Antibody variants against a DUF1456 domain-containing protein

The antibody Fv considered here covers a surface of helices and connecting loops on a DUF1456 domain-containing protein from Gallibacterium anatis. A patch of aromatic and aliphatic side chains lies between a basic stretch, met mainly by the heavy chain, and an acidic stretch, met mainly by the light chain.

Target sequence: MSYKKTKNEIFGSLLFLTDIVYNEEILIDLLHQAGYENITKSKIRNWRKKDSGSFVPDFVLEVLLTFLFNLKKKNREKFSVLEVSEKSLD

Starting design: VH: EVQLVQSGAEVKKPGESLKISCKGSGYSDDSDWIGWVRQMPGKGLEWMGYILIDDSLTRYSEKFKVQVTISADKSISTAYLQWSSLKASDTAMYYCARDYDSDESLQPFAVWGQGTLVTVSS VL: DIVMTQTPLSLSVTPGQPASISCRSSQSLLYNGVVNYLHWYLQKPGQSPQLLIYEASNRASGVPDRFSGSGSGTDFTLKISRVEAEDVGVYYCMQALQLPLTFGQGTKVEIK

Here is the predicted structure of the unmutated complex.
Amino acid sequence: MSYKKTKNEIFGSLLFLTDIVYNEEILIDLLHQAGYENITKSKIRNWRKKDSGSFVPDFVLEVLLTFLFNLKKKNREKFSVLEVSEKSLD
Amino acid sequence: EVQLVQSGAEVKKPGESLKISCKGSGYSDDSDWIGWVRQMPGKGLEWMGYILIDDSLTRYSEKFKVQVTISADKSISTAYLQWSSLKASDTAMYYCARDYDSDESLQPFAVWGQGTLVTVSS
Amino acid sequence: DIVMTQTPLSLSVTPGQPASISCRSSQSLLYNGVVNYLHWYLQKPGQSPQLLIYEASNRASGVPDRFSGSGSGTDFTLKISRVEAEDVGVYYCMQALQLPLTFGQGTKVEIK
């Protein structure tokens, strides 16, 4: 299994892992709270495309990762996959 | 344009294993999200789970989590639904479905396979 | 789990007359005051389900304009302004706000 993904592939996986896939308004809301406005559903759908869409911006991935980490902190028993894959950083 | 084609009907005995398939075809630039839906004879629709084919990431309904395995083969755009030991209560029609995703809308479960009838004789 | 309750469970309609189907959810499906994550499907006899209405009120491509959806929060309605023979089948609502995705129990529509 390859552990290298494009940014748009990572975006799709993060939407899945955060359960946002059917509720794009959650992502728009998170981005607005982070100070990023003018995010449309059309932009989000373009970022989901593998080959012909625009590249997802880094700040979108940062917001989604922050959201995912906050979900995992609130529910610590589901954090083990991230801990294994990141290796020790001490 | 986008189509889902499921494997053919199955007649099985209790205790046997089974793996049915759902193959996507047609043009799509989107991530492949495939859901599985059960319909028992004369009953309504029940969501079983879904899979992101590219990553083989799955979500299950708690009802089905220990009863079936959802898997995928990315190389042939195919999702699978699998039982290790069939029961008579598994007799049902099984559908796969996916979203239609355009620049203007995301339409949940807009594309459905033709269904796979699984009959498990008691 | 969000429970979806449809009424009526069965409906016989004279051709050309209107029909109305109710769907109620155990929790609000309206996110942030913006979108209702409620969808309607039709399963014609012997066929796979087909999407009719998404996000409570939007018709899917190819769906005739005699079908309309309305409602918000916990109460939703599907209306058929003039029922035709091809409209027979079982209608389901589904919520997609949260997992597990859940369907109503179905409303069978027949022509009398």

All structures are computed models, and all outcomes are predictions drawn from them rather than measurements. Numbering is sequential along each chain. Binder residues are labelled heavy or light, and unlabelled residues belong to the target.

At the start, heavy CDR-H1 and CDR-H2 surround F16, while both chains meet at Y22. Heavy-chain aspartates face R45, R48, K49 and K50, and CDR-L1 lies along N23, E25, I26 and D29. Each trial modifies the running best, and its mutations are carried forward only if the variant ranks higher.

Trial 1 makes heavy S105→G in CDR-H3, and the variant ranks higher, becoming the running best. Serine only grazes R45, and glycine only grazes E24 and K41. Nearby contacts shift: heavy D101 trades its salt bridge with R45 for a backbone hydrogen bond, and heavy D30 replaces heavy D103 as the partner of K49. Any benefit probably comes through the way the loop settles.

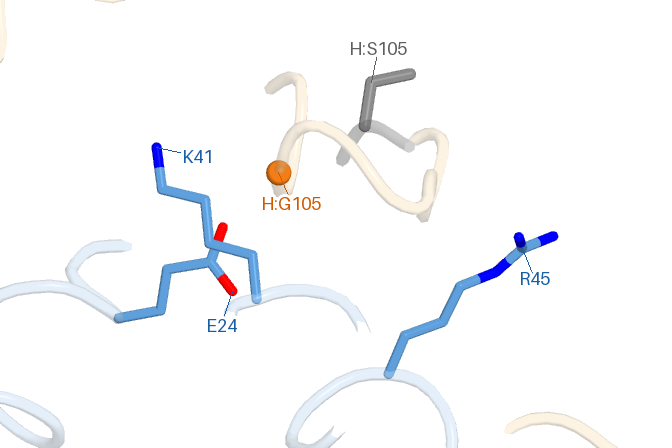
Heavy S105→G beside E24, K41 and R45, with the old side chain gray, the new one orange and target residues blue. The close-ups each come from a single predicted structure, whose polar contacts are dashed; the description keeps to bonds found in a majority of the models.

In trial 2, heavy D101→E in CDR-H3 greatly reduces predicted binding. Aspartate rests against R45 and R48 and forms a salt bridge with R48, whereas the glutamate variant cannot be placed reliably. Charge is conserved, so the trouble may be where the longer side chain puts its carboxylate.

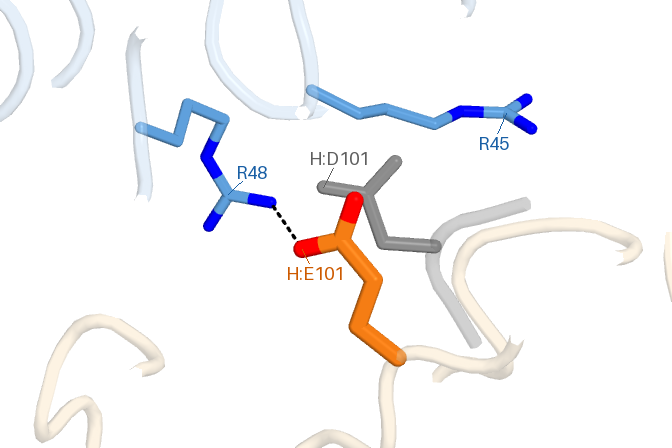
Heavy D101→E with R45 and R48.

Trial 3, heavy D54→E in CDR-H2, leaves predicted binding essentially unchanged. Glutamate keeps the salt bridge with K50 and also lies against that residue. A flexible lysine can presumably accommodate either length of acid.

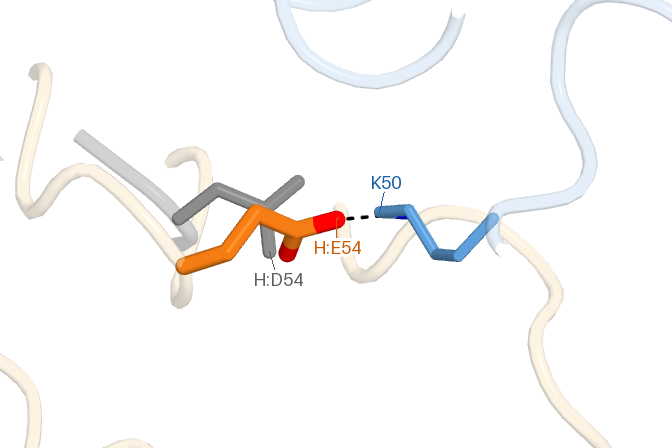
Heavy D54→E beside K50.

Trial 4 combines heavy D103→N in CDR-H3 with light Y37→R in CDR-L1 and ranks far lower. Beforehand, the aspartate touches S42 and pairs with the charge of R45, while the tyrosine lies against N23 and hydrogen-bonds to the E25 backbone. The variant has no dependable pose, and neither mutation can be blamed separately.

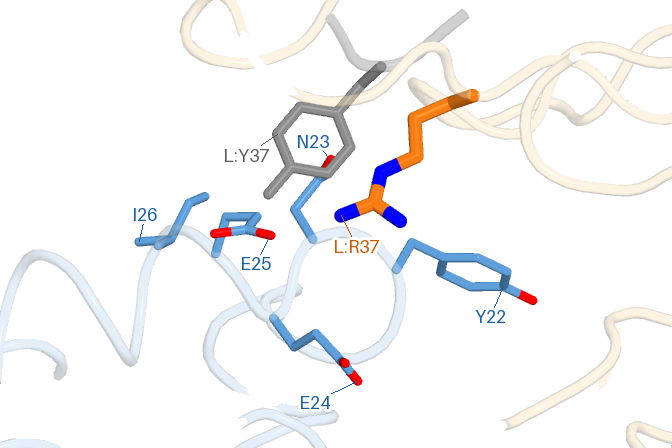
Light Y37→R with target residues Y22 through I26.

With light V34→Y in CDR-L1, trial 5 sharply reduces predicted binding. Valine sits against E25, but the tyrosine variant's placement is uncertain. A large aromatic ring may not fit where the compact valine does.

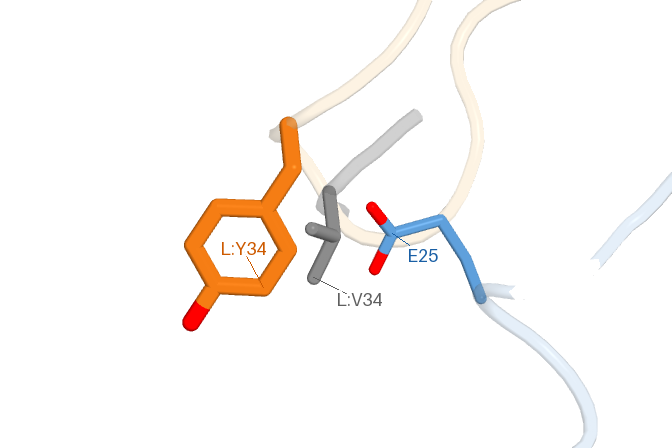
Light V34→Y beside E25.

Trial 6, heavy D29→T in CDR-H1, ranks lower. Aspartate nestles against K49 and D51 and hydrogen-bonds along the backbone from K50 to S52. The threonine variant gives no trustworthy pose. Its branching close to the backbone may suit this loop poorly.

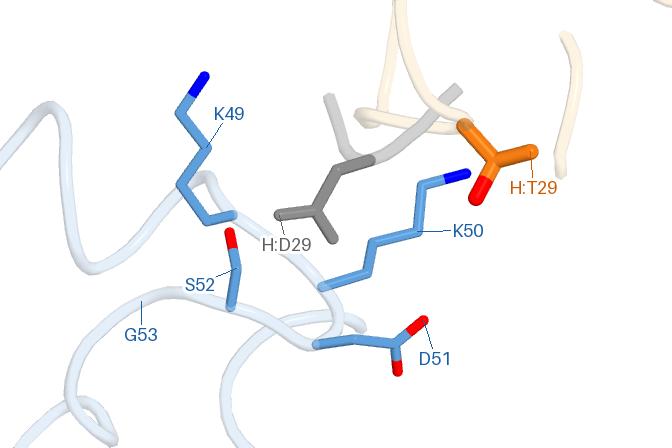
Heavy D29→T, laid onto the earlier design's pose, with K49 through G53.

Trial 7 reverses a charge with heavy D101→R, and predicted binding is about unchanged. Arginine keeps the packing against R45 and R48 and reaches E24 for a salt bridge. It also brings positive charge near R48, and heavy D29 loses hydrogen bonds to the target backbone. Gains and losses may cancel, but an acid at heavy 101 appears dispensable.

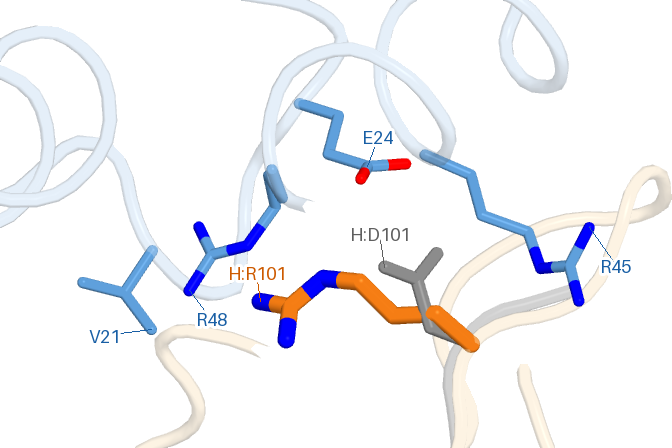
Heavy D101→R among V21, E24, R45 and R48.

Trial 8 pairs heavy D103→P with light A96→T in CDR-L3 and ranks about level with the running best. Proline rests on R45 in place of the salt bridge, while threonine packs against Y22, which alanine only brushes. Heavy D29 again loses hydrogen bonds. The mutations could be individually neutral or could offset each other.

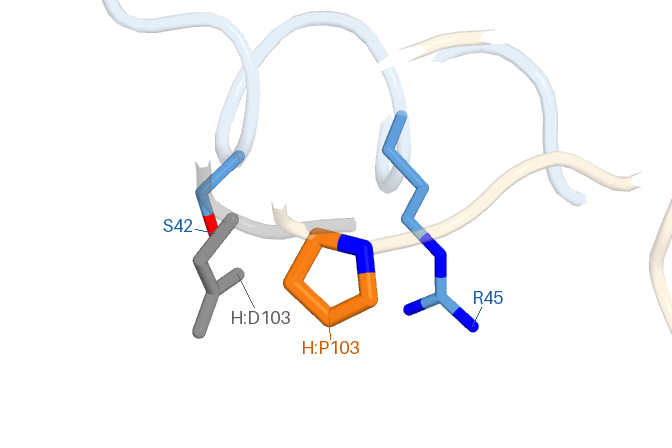
Heavy D103→P with S42 and R45.

In trial 9, light Y37→N leaves predicted binding much the same. Asparagine gives up the ring's packing and the bond to the E25 backbone, but hydrogen-bonds to N23 and the Y22 backbone. Some heavy-chain contacts also lapse. A small, neutral polar residue seems an adequate substitute here.

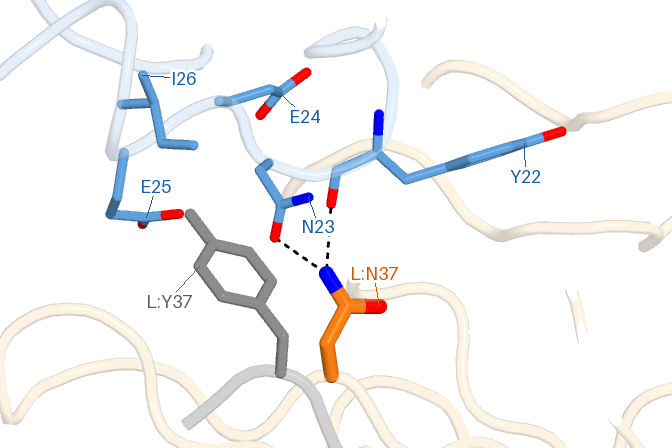
Light Y37→N with target residues Y22 through I26.

Trial 10 joins heavy D101→I with light A96→T, and predicted binding is improved, so both are carried forward. Isoleucine loses the R48 salt bridge but still lies against R45 and R48, plausibly because arginine has a hydrocarbon stem beneath its charged tip. Threonine again packs against Y22. Neither mutation is tested alone, so the gain belongs to the pair.

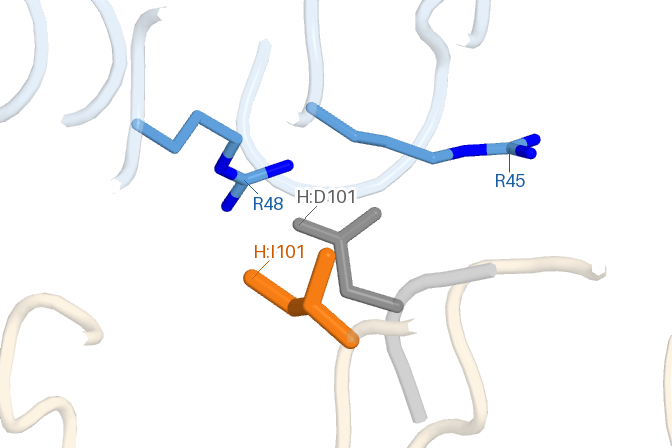
Heavy D101→I with R45 and R48.

Trial 11, heavy E104→V in CDR-H3, ranks about the same. Both residues only skim R45, which suggests that the negative charge here contributes little, even beside an arginine.

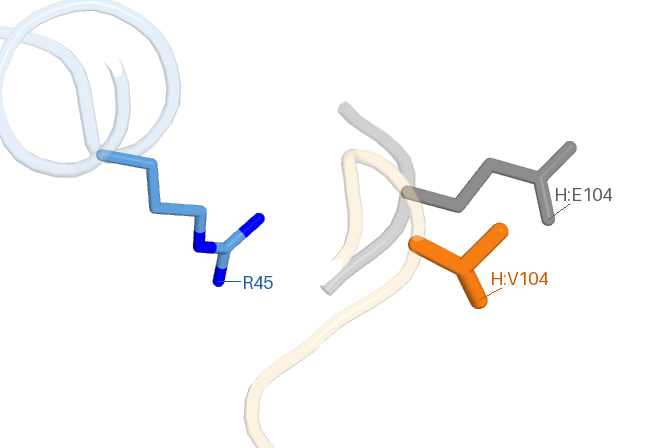
Heavy E104→V beside R45.

Light Y37→F, in trial 12, ranks far lower. In the running best, tyrosine both packs against N23 and hydrogen-bonds to it. Without the hydroxyl, no reliable pose emerges. Since asparagine is tolerated, hydrogen bonding probably matters more here than the ring.

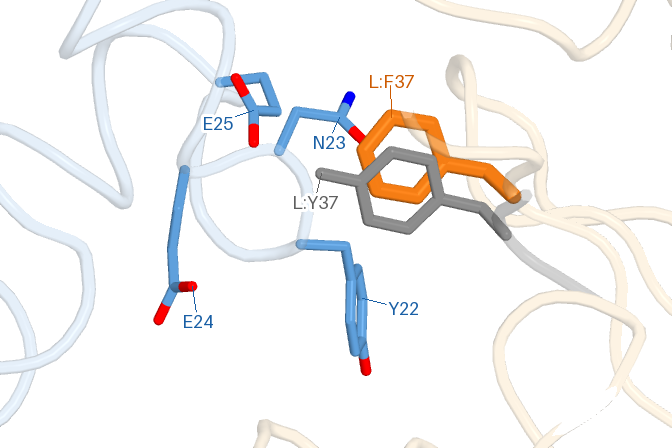
Light Y37→F with target residues Y22 through E25.

Trial 13 restores the starting residue through heavy G105→S and ranks higher, giving a new running best. Either residue makes only glancing contact with R45, but heavy E104 now gains a backbone hydrogen bond to R45, and heavy L106 settles against E24. Opposite mutations are thus favored in trials 1 and 13. The preference may depend on the surroundings, which now include heavy I101 and light T96.

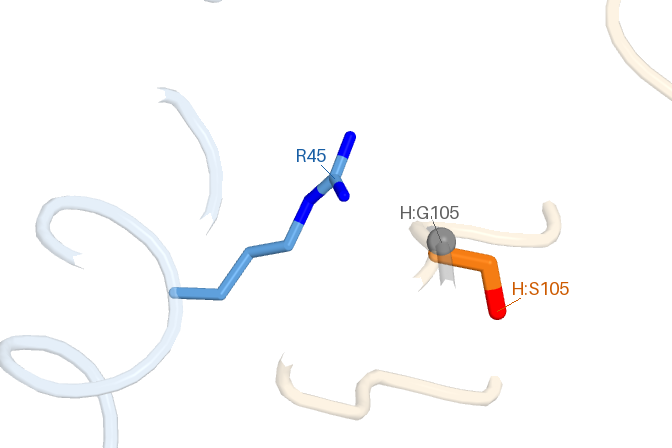
Heavy G105→S beside R45.

In trial 14, heavy W33→L in CDR-H1 improves predicted binding and is kept. Leucine contacts F16 and V21 just as tryptophan does, while light Y37 loses its hydrogen bond to N23. The smaller side chain may fit the hydrophobic patch more comfortably, though the contacts alone do not explain the gain.

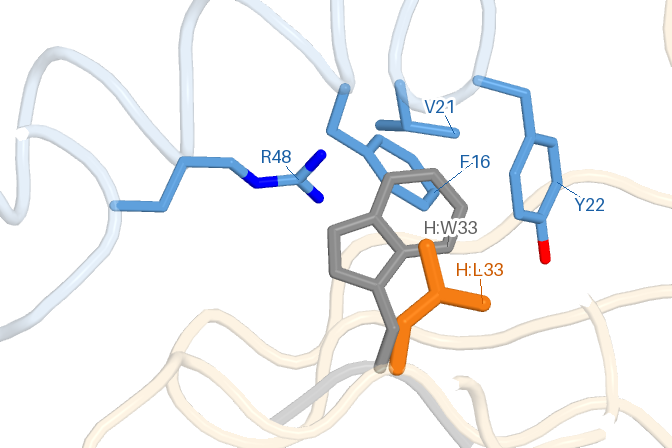
Heavy W33→L among F16, V21, Y22 and R48.

Trial 15 makes heavy E104→W, with predicted binding effectively unchanged. The hydrogen bond to R45 comes from the binder's backbone and survives the mutation. With acidic, branched and aromatic residues all tolerated, the side chain appears to matter little.

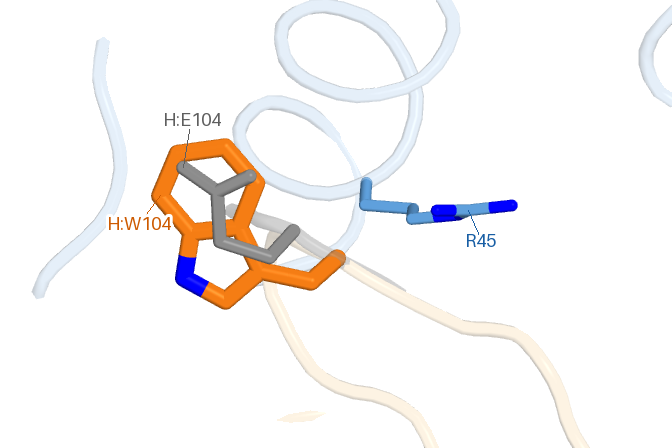
Heavy E104→W beside R45.

Heavy D29→S, in trial 16, ranks about level. Serine keeps no stable target contact, giving up aspartate's network from K49 to S52. Relief of repulsion from D51 may compensate. Lost hydrogen bonds alone therefore seem unlikely to explain the threonine result, although that trial uses an earlier running best.

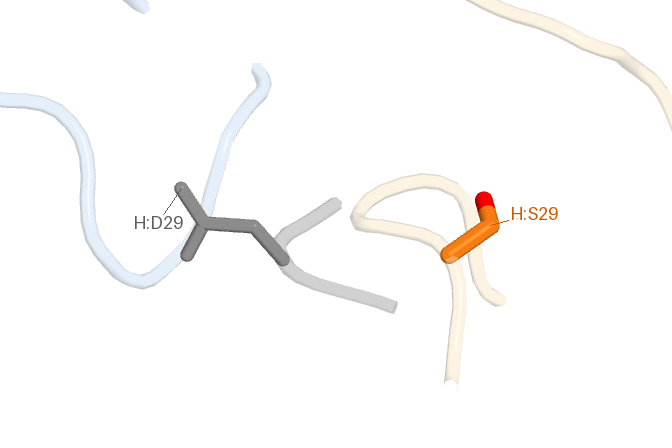
Heavy D29→S, with the old binder laid onto the new pose and no target residue near enough to draw.

Trial 17, heavy D54→L, brings no clear change in predicted binding. The K50 salt bridge disappears, and leucine leans against E9 instead. Exposed salt bridges often yield little net energy because water competes for both charges, which may apply here.

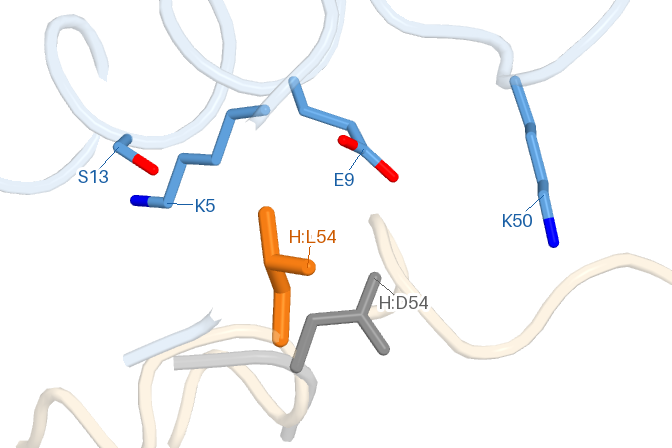
Heavy D54→L among K5, E9, S13 and K50.

In trial 18, heavy P108→V in CDR-H3 ranks about the same. Valine takes over proline's packing against Y22. Heavy Y50 also gains contact with Y22, while light L97 loses a backbone hydrogen bond to N23. Either small nonpolar residue seems to serve.

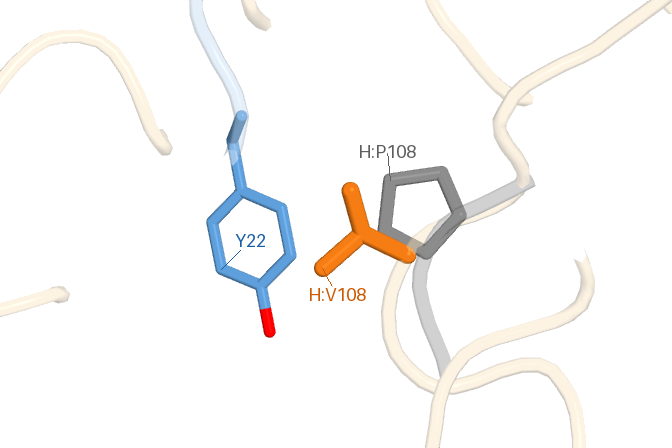
Heavy P108→V beside Y22.

The overall best is the design from trial 14, which ranks far higher than the start and has a confidently modelled interface. It carries heavy W33→L, heavy D101→I and light A96→T, with heavy 105 back at serine.

Final design: VH: EVQLVQSGAEVKKPGESLKISCKGSGYSDDSDLIGWVRQMPGKGLEWMGYILIDDSLTRYSEKFKVQVTISADKSISTAYLQWSSLKASDTAMYYCARDYISDESLQPFAVWGQGTLVTVSS VL: DIVMTQTPLSLSVTPGQPASISCRSSQSLLYNGVVNYLHWYLQKPGQSPQLLIYEASNRASGVPDRFSGSGSGTDFTLKISRVEAEDVGVYYCMQTLQLPLTFGQGTKVEIK

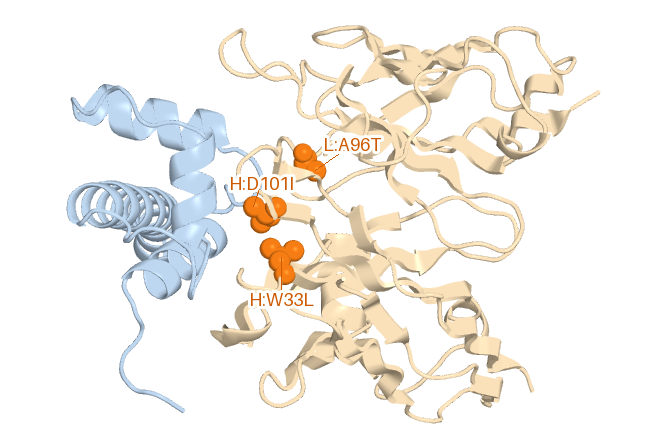
The whole final complex, with the target pale blue, the binder pale orange and side chains that differ from the start as orange spheres.

The predictions favor a binder that covers F16, V21 and Y22 with well-fitted, largely nonpolar side chains. Heavy L33, heavy Y50, heavy L52 and heavy L57 surround F16, with leucine preferred to tryptophan at heavy 33. Heavy L106, heavy P108, light T96 and light L101 enclose Y22, and heavy D99 hydrogen-bonds to it. Isoleucine at heavy 101, against R45, is favored together with threonine at light 96.

Around this core, the models retain salt bridges from heavy D55 to K5 and heavy R59 to D19, though no trial tests them. Charge matching appears optional at heavy 54, heavy 101 and heavy 104. CDR-L1 is more demanding: the predictions favor compact valine at light 34, against E25, and a neutral hydrogen-bonding residue, tyrosine or asparagine, at light 37, beside N23.

They disfavor tyrosine at light 34, phenylalanine at light 37, and the pairing of light R37 with heavy N103. They also warn against glutamate at heavy 101 and threonine at heavy 29, where side-chain shape seems to count for more than chemical resemblance to a tolerated residue.